Engineer: The target is a HesB family protein from Cytophagales: MKLPLTVTSEALEATRQIIASKQIPKKYGLRIGIRGKGCAGSQQFLLGFDTATEQDHEYTLEGLPVYIDKAHLMYVIGLELAYETDDEGNQGFTFNNPKG

The starting design is an 83-residue minibinder: QRYEIELFNPGMSAEELQKAVLRSKLVEAGVDKKEAERAINEIFDEMEKFEGKPVDEWFQVALEAKSPEEFIRLVREELKKLR

Structure prediction before any mutation:
Amino acid sequence: MKLPLTVTSEALEATRQIIASKQIPKKYGLRIGIRGKGCAGSQQFLLGFDTATEQDHEYTLEGLPVYIDKAHLMYVIGLELAYETDDEGNQGFTFNNPKG
Amino acid sequence: QRYEIELFNPGMSAEELQKAVLRSKLVEAGVDKKEAERAINEIFDEMEKFEGKPVDEWFQVALEAKSPEEFIRLVREELKKLR
């Protein structure tokens, strides 16, 4: 299955480094989705590592399993997962418009 | 055990970001920004009824639209498949 959103090379590499440094078990994959309501009831992004469930679509990105709950797909499709560095040198994951 | 990653910039919701992507695409196709926003908001209001359902293709067909009327028509056709 084609991955329904863009994952930049930097984000993929950062994911692999976290897996190695935290010794995340091989049965885990990258979880992309949404979590409960933020202020005013808006959905917030969820990013992490988890085992698959029957509610998931399962994808593979260059050997990395990726899990997206079927109910979450509509909210993450078409976006970009990036790994960015700010002016102070801090780095982290963000979801973006793939056109910038 | 679930491992969670804290996001670098958590301020924009998934909905707000998706609306921004669609607005940019419609404006590139020549749609007036306010007309694009109205069409997008109308669709997102309708999609609230489908929250939690596996809606796979709606975004891809929305990206093909070249007018606000076509945008609404194409997305509604995809949403009907989930009724």
């Amino acid at each position: 299955m084609k991955l329904p959103l863009t994952v930049t090379s930097e984000a993929l590499e950062a994911t692999r480094q976290i897996i190695a440094s935290k010794q995340i078990p091989k049965k885990y994959g990258l979880r992309i989705g949404i979590r409960g309501k933020g202020c005013a009831g808006s959905q917030q992004f969820l990013l992490g590592f988890d085992t698959a469930t029957e509610q998931d679509h399962e994808y593979t990105l260059e050997g990395l399993p990726v899990y997206i709950d079927k109910a979450h797909l509509m909210y993450v499709i078409g976006l970009e997962l990036a790994y960015e560095t700010d002016d102070e040198g801090n780095q982290g994951f963000t979801f973006n418009n793939p056109k910038g | 055990q679930r491992y969670e990653i804290e996001l670098f910039n958590p301020g924009m919701s998934a909905e707000e970001l998706q609306k921004a992507v669609l607005r940019s695409k419609l404006v590139e196709a020549g749609v007036d920004k306010k007309e694009a926003e109205r069409a997008i908001n109308e669709i997102f209001d309708e999609m609230e009824k489908f929250e939690g359902k596996p809606v796979d293709e709606w975004f891809q067909v929305a990206l093909e639209a070249k007018s606000p009327e076509e945008f609404i028509r194409l997305v509604r056709e995809e949403l009907k498949k989930l009724r």

How does it sit?

Analyst: Its first strand pairs with a target strand, binder Tyr3 and Ile5 making backbone hydrogen bonds to target Phe49 and Leu47. In the following loop, binder Leu7 lies against target Phe45, Leu47, Phe93 and Phe95. From the binder's first helix, Gln18 reaches the backbone of target Met74, Tyr75 and Ile77. All structures and binding outcomes here are computed predictions, not measurements.

Engineer: Call the best binder so far the parent sequence. Suppose I claim that changing its Ile5 to Lys improves binding. Do you agree?

Analyst: I disagree; it is predicted to bind worse. Ile5 sits among target Ile18, Leu47, Phe49 and Phe93, a hydrophobic patch that probably resists burying a charge. The variant cannot be placed reliably, so the lysine's contacts are unknown.

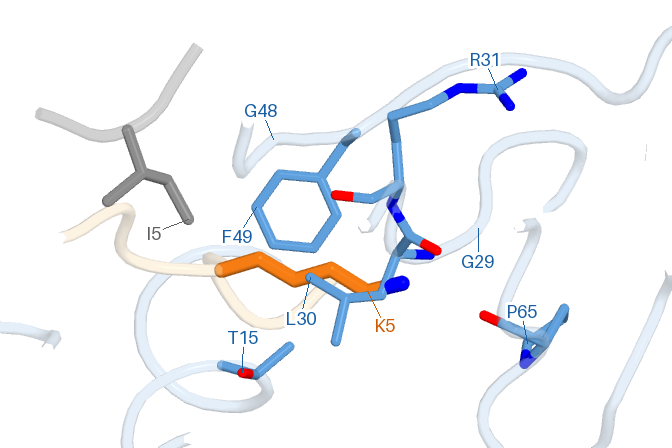
Ile5 to Lys, laid onto the earlier pose, with the old side chain gray, the new one orange, and target residues including Leu30 and Phe49 blue. Dashes in these pictures mark polar contacts in a single prediction; the text follows the consensus of the predictions, so the two can differ.

Engineer: How should Gln18 to Arg rank against the parent sequence?

Analyst: Below it in predicted binding. Glutamine's amide hydrogen-bonds to the target backbone around Met74, and the longer, charged arginine may be unable to match that geometry. No dependable pose emerges to check this.

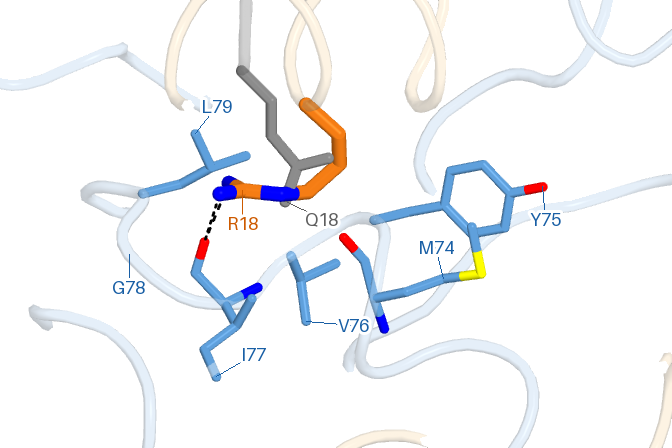
Gln18 to Arg, beside the target stretch from Met74 through Leu79.

Engineer: After Glu4 to Lys and Ser13 to Lys, does the binder hold on more or less avidly?

Analyst: Apparently neither; modelled binding is about unchanged. Strand position 4 trades a salt bridge with target Arg35 for a like charge beside it. Loop position 13 leaves target Ser42, while binder Met12 gains contact with target Phe45. The salt bridge seems dispensable here.

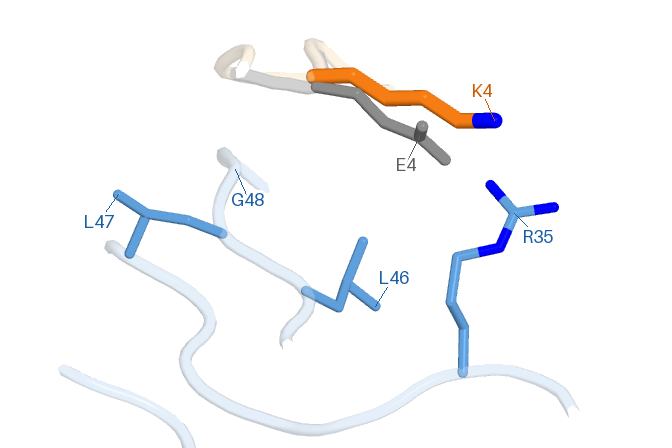
Glu4 to Lys, with target Arg35 and Leu46.

Engineer: Estimate whether Pro10 to Gln improves, impairs or maintains binding.

Analyst: It is predicted to improve it, and the variant becomes the parent sequence. The loop proline only grazes target Gln44, whereas glutamine rests against target Phe45 and Phe95 and hydrogen-bonds to the latter's backbone. Those additions plausibly outweigh a lost salt bridge between binder Glu28 and target Lys99.

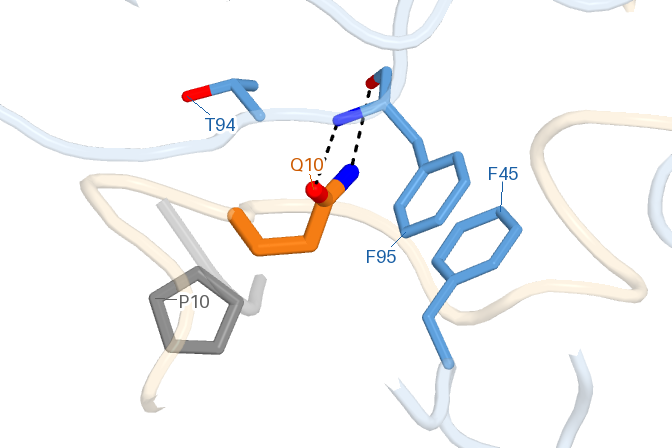
Pro10 to Gln, with target Phe45, Thr94 and Phe95.

Engineer: Do Arg2 to Met and Glu4 to Leu make the binder less effective?

Analyst: No, about equally effective in the predictions, so neither is kept. Met2 extends the strand's contact beyond target Asp50 to Arg31, Leu46 and Gly48, but Leu4 gives up the salt bridge to target Arg35. The changes may offset each other, or both may matter little.

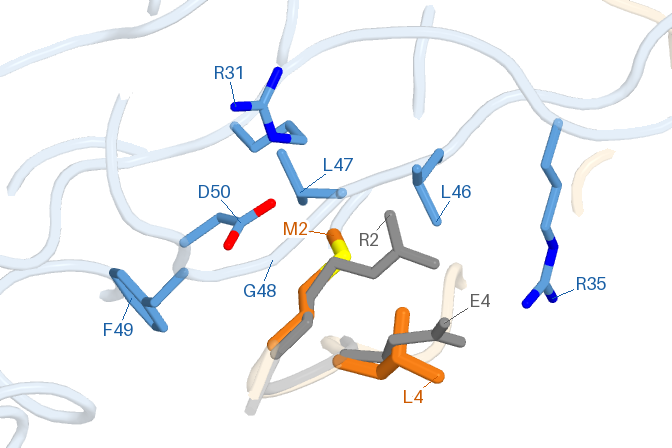
Arg2 to Met and Glu4 to Leu, with target Arg31, Arg35, Leu46 and Asp50.

Engineer: Would Phe8 to Ser hurt how the binder sticks?

Analyst: Yes, it's predicted to hurt. This loop phenylalanine lies across target Glu84, Asp86, Asn90, Gln91 and Gly92. Serine keeps the backbone hydrogen bond to target Phe93 but loses that packing, suggesting that the side chain's coverage matters too.

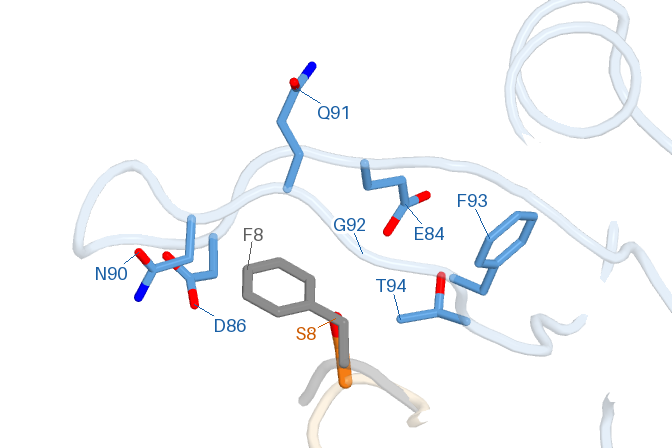
Phe8 to Ser, with target Glu84, Asp86 and Phe93.

Engineer: My claim is that Phe8 to Asn with Ala14 to Asn beats the parent sequence. Agree or disagree?

Analyst: Disagree; predicted binding is far worse, with no trustworthy pose. Binder Ala14, on the first helix, fits against target Phe45 and Tyr75 and shares a backbone hydrogen bond with target Gln43. Asparagine might crowd that spot or poorly replace the ring at position 8, but the effects cannot be separated.

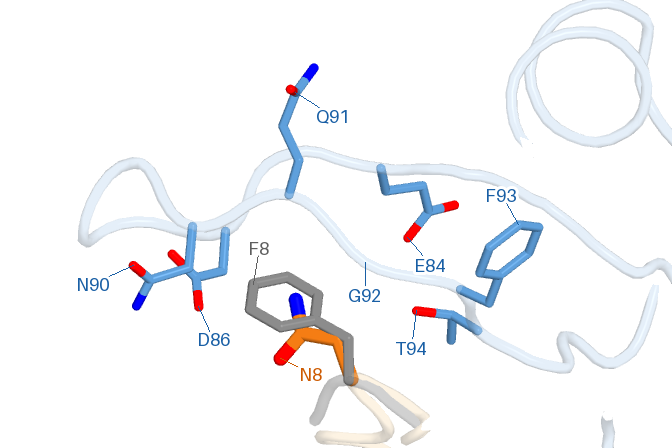
Phe8 to Asn, with target Asp86, Asn90 and Phe93.

Engineer: Where does Phe8 to Leu rank?

Analyst: Level with the parent sequence in predicted binding, so the parent stays. Leucine preserves the backbone bond to target Phe93 and still covers target Glu84, Asp86, Asn90 and Gly92. A sizeable nonpolar side chain appears sufficient, aromatic or not.

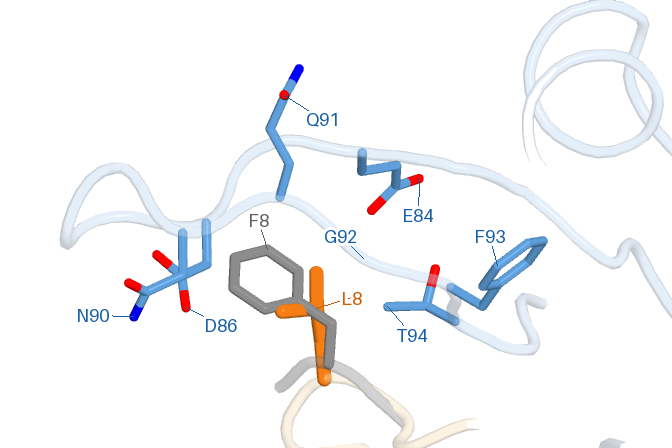
Phe8 to Leu, with target Glu84, Asp86, Asn90 and Gly92.

Engineer: Is binding more or less avid after Met47 to Trp?

Analyst: Neither, it seems; the prediction is about the same. On the binder's second helix, methionine touches target Met74. Tryptophan also reaches target Tyr75 and Ala71, hydrogen-bonding to the latter's backbone. The extra contacts bring no evident benefit, and Met47 stays.

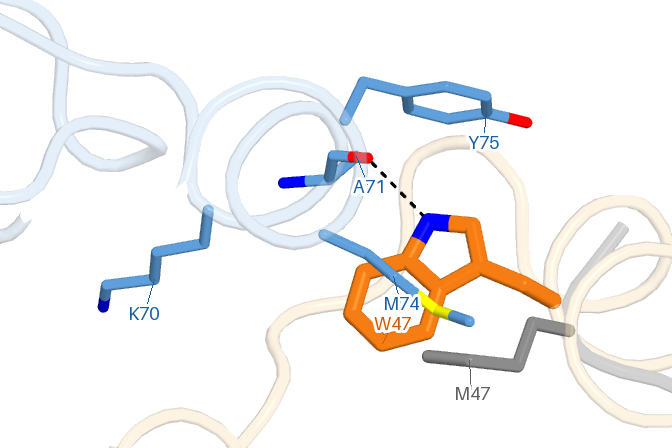
Met47 to Trp, with target Ala71, Met74 and Tyr75.

Engineer: What is your estimate for Phe8 to Leu together with Lys25 to Tyr?

Analyst: Binding is expected to improve, and both enter the parent sequence. Lys25, on the first helix, has no lasting target contact. Tyrosine lies against target Gly78 and Lys99 and hydrogen-bonds to the glycine's backbone. Since Leu8 alone makes little difference, the gain probably comes from Tyr25, whose flat ring can approach a glycine closely.

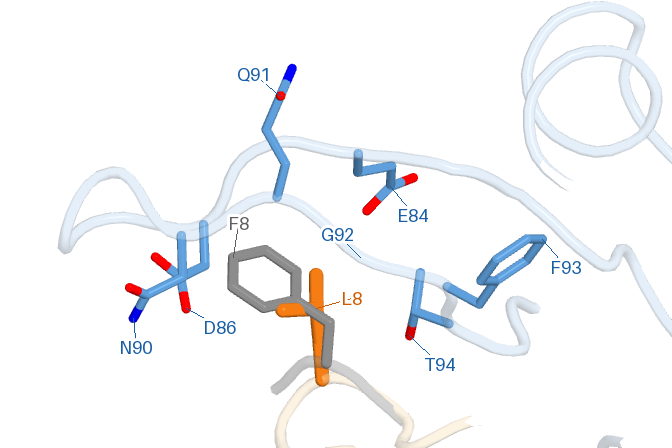
Phe8 to Leu, with target Asp86, Asn90, Gly92 and Phe93.

Engineer: Do Gln1 to Gly, Ser13 to Asp and Lys66 to Glu render the binder less effective?

Analyst: No, it is predicted to be more effective, and all three carry forward. Gly1 loses a hydrogen bond to target Tyr28, but binder Arg2 gains one and pairs with the backbone of target Phe49. Position 13 stays marginal, and loop position 66 moves from target Met1 and His57 to Leu73. Binder Gln10 loses its hydrogen bonds to the target. No single substitution can take the credit.

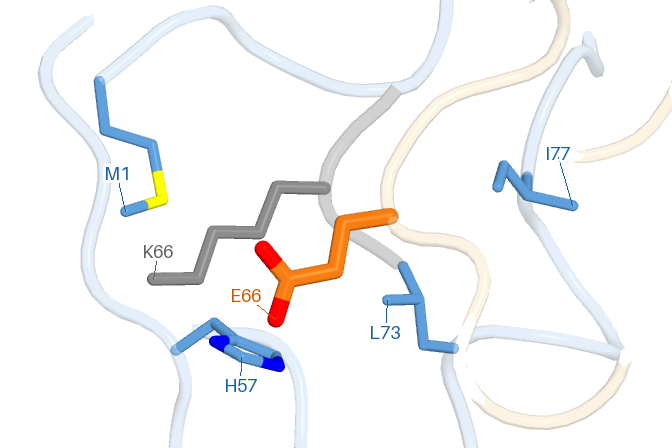
Lys66 to Glu, with target Met1, His57, Leu73 and Ile77.

Engineer: Would Glu66 to Leu hurt binding?

Analyst: Yes, it's predicted to hurt a great deal. Glutamate rests on target Leu73, while leucine finds no stable partner, and binder Gln18 loses contact with target Val76 and Leu79. The binder may settle differently, though the local contacts hardly explain so large a drop.

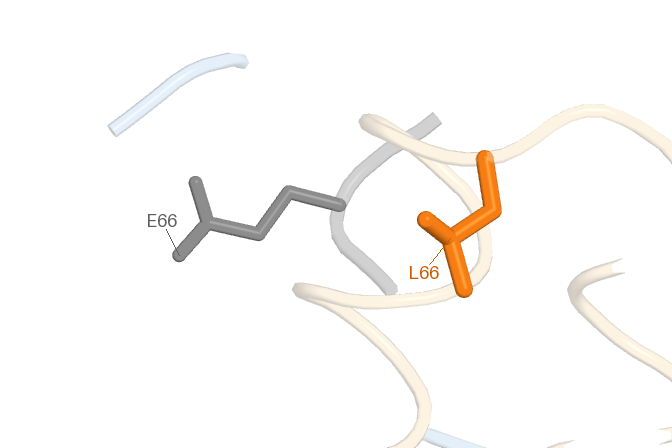
Glu66 to Leu, with the old binder laid onto the new pose and no target residue near enough to draw.

Engineer: Say I claim that Gln18 to Met, Phe44 to Met and Ala62 to Lys make a better binder. Agreed?

Analyst: No; the variant is computed to bind worse. Met18 touches target Met74 and Tyr75 but cannot make glutamine's hydrogen bonds. On the second helix, Met44 loses the ring's contacts with those same residues, and Lys62 on the third engages nothing consistently. Losing the amide may contribute, as with Arg18, but it is not isolated here.

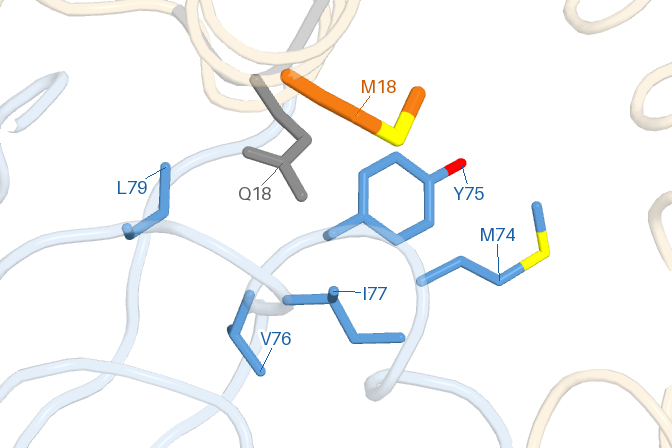
Gln18 to Met, with target Met74, Tyr75 and Ile77.

Engineer: How does Tyr25 to Arg rank against the parent sequence?

Analyst: Far below it in predicted binding. Tyrosine contacts target Gly78, Pro98 and Lys99, whereas arginine merely brushes Gly78 and loses the hydrogen bond. Like the original lysine, it is flexible and positive, which may suit the neighborhood of target Lys99 poorly.

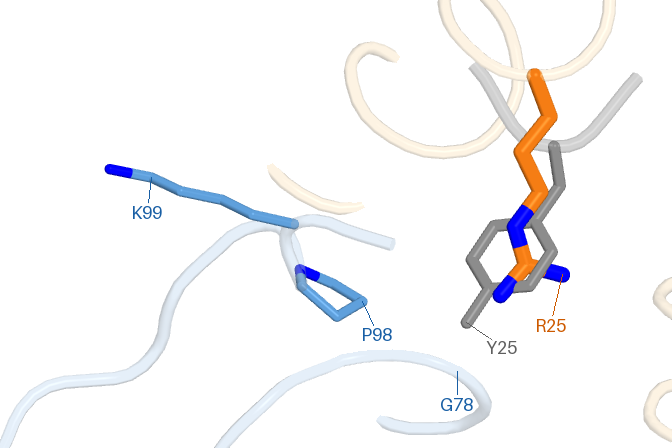
Tyr25 to Arg, with target Gly78, Pro98 and Lys99.

Engineer: With Glu4 to Met and Leu8 to His, does it bind more or less avidly?

Analyst: Less avidly, the prediction suggests. Met4 keeps contact with target Leu46 but loses the bridge to target Arg35. His8 hydrogen-bonds to target Asp86 while leaving target Glu84 and Gln91. Earlier variants tolerate losing the bridge, so I suspect the more polar residue at position 8, though neither substitution is tested alone.

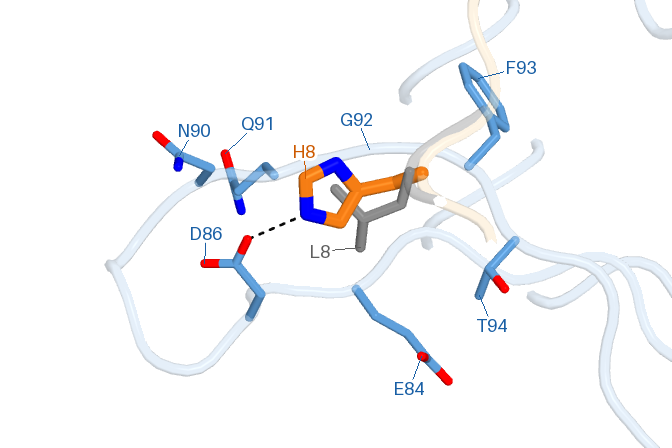
Leu8 to His, with target Glu84, Asp86 and Gln91.

Engineer: Would you expect Glu15 to Gly to improve, impair or maintain binding?

Analyst: A large improvement is predicted, and this becomes the parent sequence. On the first helix, glutamate forms a salt bridge with target Lys37 and leans on target Tyr75, which glycine only skims. Elsewhere, binder Gln18, Trp58 and Leu63 gain contacts with target Met74, Ala71 and His57, respectively. Removing the side chain may let the helices seat better; the local losses alone do not explain the gain.

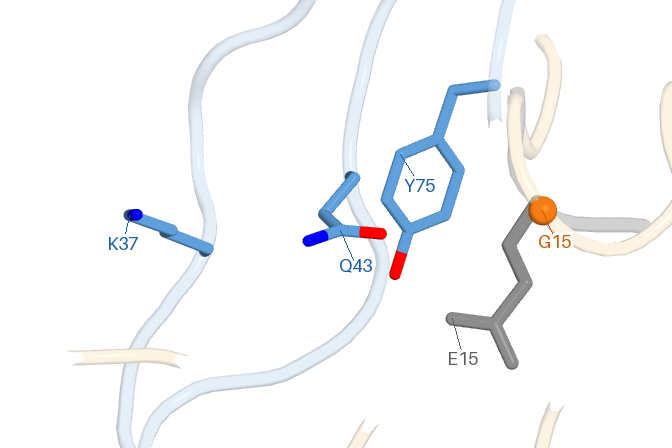
Glu15 to Gly, with target Lys37, Gln43 and Tyr75.

Engineer: Is the binder less effective with Glu4 to Lys, Met47 to Glu and Leu63 to Lys?

Analyst: Yes, far less, by prediction. Lys4 again puts a positive charge near target Arg35. Glu47 loses methionine's contact with target Met74, and Lys63, on the third helix, lets go of target His57 and Lys70. Because an earlier variant tolerates Lys4, charging the two nonpolar helix positions seems the likelier cause.

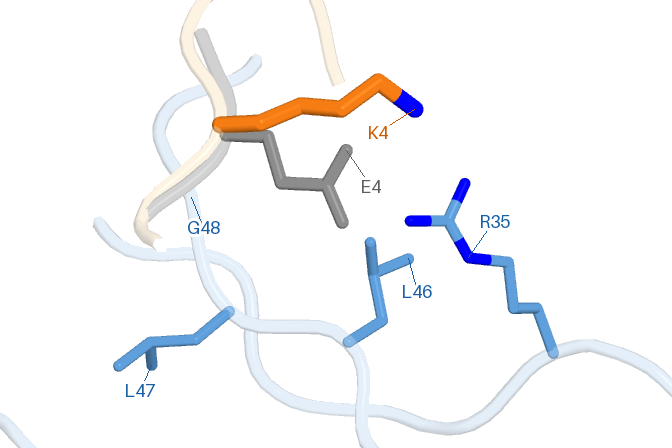
Glu4 to Lys, with target Arg35, Leu46 and Leu47.

Engineer: Would Gln10 to Tyr, Leu22 to Tyr and Ala65 to Tyr hurt how it sticks?

Analyst: Yes, severely, according to the prediction. All three original residues make only glancing contact. The loop tyrosines at 10 and 65 find no consistent partner, and Tyr22 on the first helix just grazes target Met74 and Ile77. Binder Ala14 and Gln18 lose some packing, so the added bulk may disturb the fit indirectly.

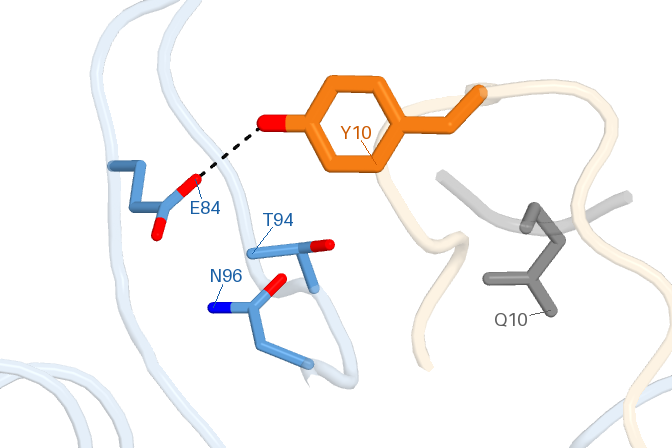
Gln10 to Tyr, with the old binder laid onto the new pose, near target Glu84, Thr94 and Asn96.

Engineer: I claim the Met12 to Lys variant is a better binder. Agree or disagree?

Analyst: Disagree; its predicted binding is far worse. The loop methionine lies against target Phe45, and lysine holds no such contact. Binder Leu8, Leu17 and Gln18 also lose some packing. A charged end probably suits this hydrophobic surface much less than methionine does.

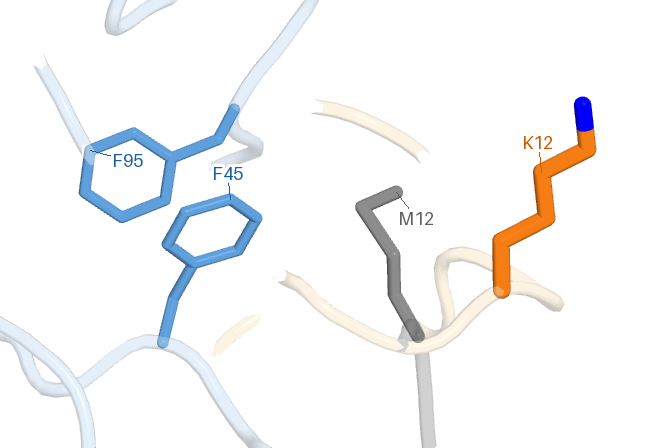
Met12 to Lys, with target Phe45 and Phe95.

Engineer: Which design comes out best overall?

Analyst: The one carrying Gln1 to Gly, Phe8 to Leu, Pro10 to Gln, Ser13 to Asp, Glu15 to Gly, Lys25 to Tyr and Lys66 to Glu. It is predicted to bind far better than the start, with a confidently modelled interface.

Its sequence is: GRYEIELLNQGMDAGELQKAVLRSYLVEAGVDKKEAERAINEIFDEMEKFEGKPVDEWFQVALEAESPEEFIRLVREELKKLR

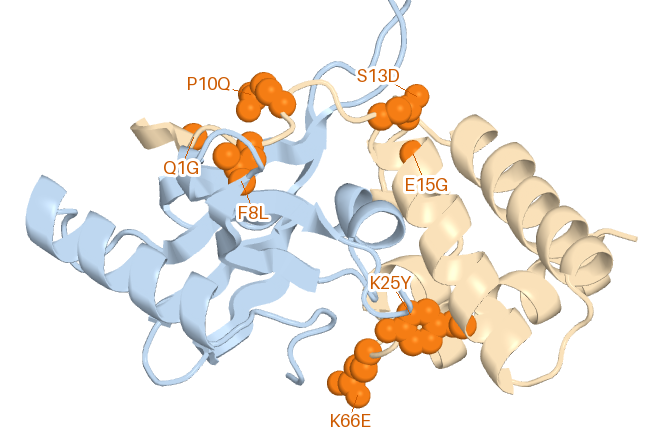
The final complex, with the target pale blue, the binder pale orange, and side chains that differ from the start as orange spheres.

Engineer: What does this target want from a binder?

Analyst: The predictions favor a paired strand followed by a loop with nonpolar anchors. Binder Tyr3 and Ile5 pair with target Phe49 and Leu47, while binder Leu7, Met12 and, from the helix, Leu17 cover the patch around target Phe45. Binder position 8 does well with leucine or phenylalanine.

Along the binder's first helix, they favor glycine at 15, glutamine at 18 to bond with the target backbone, and tyrosine at 25 against target Gly78 and Lys99. Nonpolar residues at binder positions 44 and 47 cover target Met74. In the binder's loops, glutamine is preferred to proline at 10, and glutamate to leucine at 66.

They argue against positive charges at binder positions 5, 12, 18 and 25, a small polar residue at 8, and, less certainly, charges at 47 and 63 or several bulky rings at the rim. Extra contacts and salt bridges are unreliable guides: Trp47 adds contacts without a predicted gain, while replacing Glu15 with glycine removes a salt bridge and greatly improves predicted binding.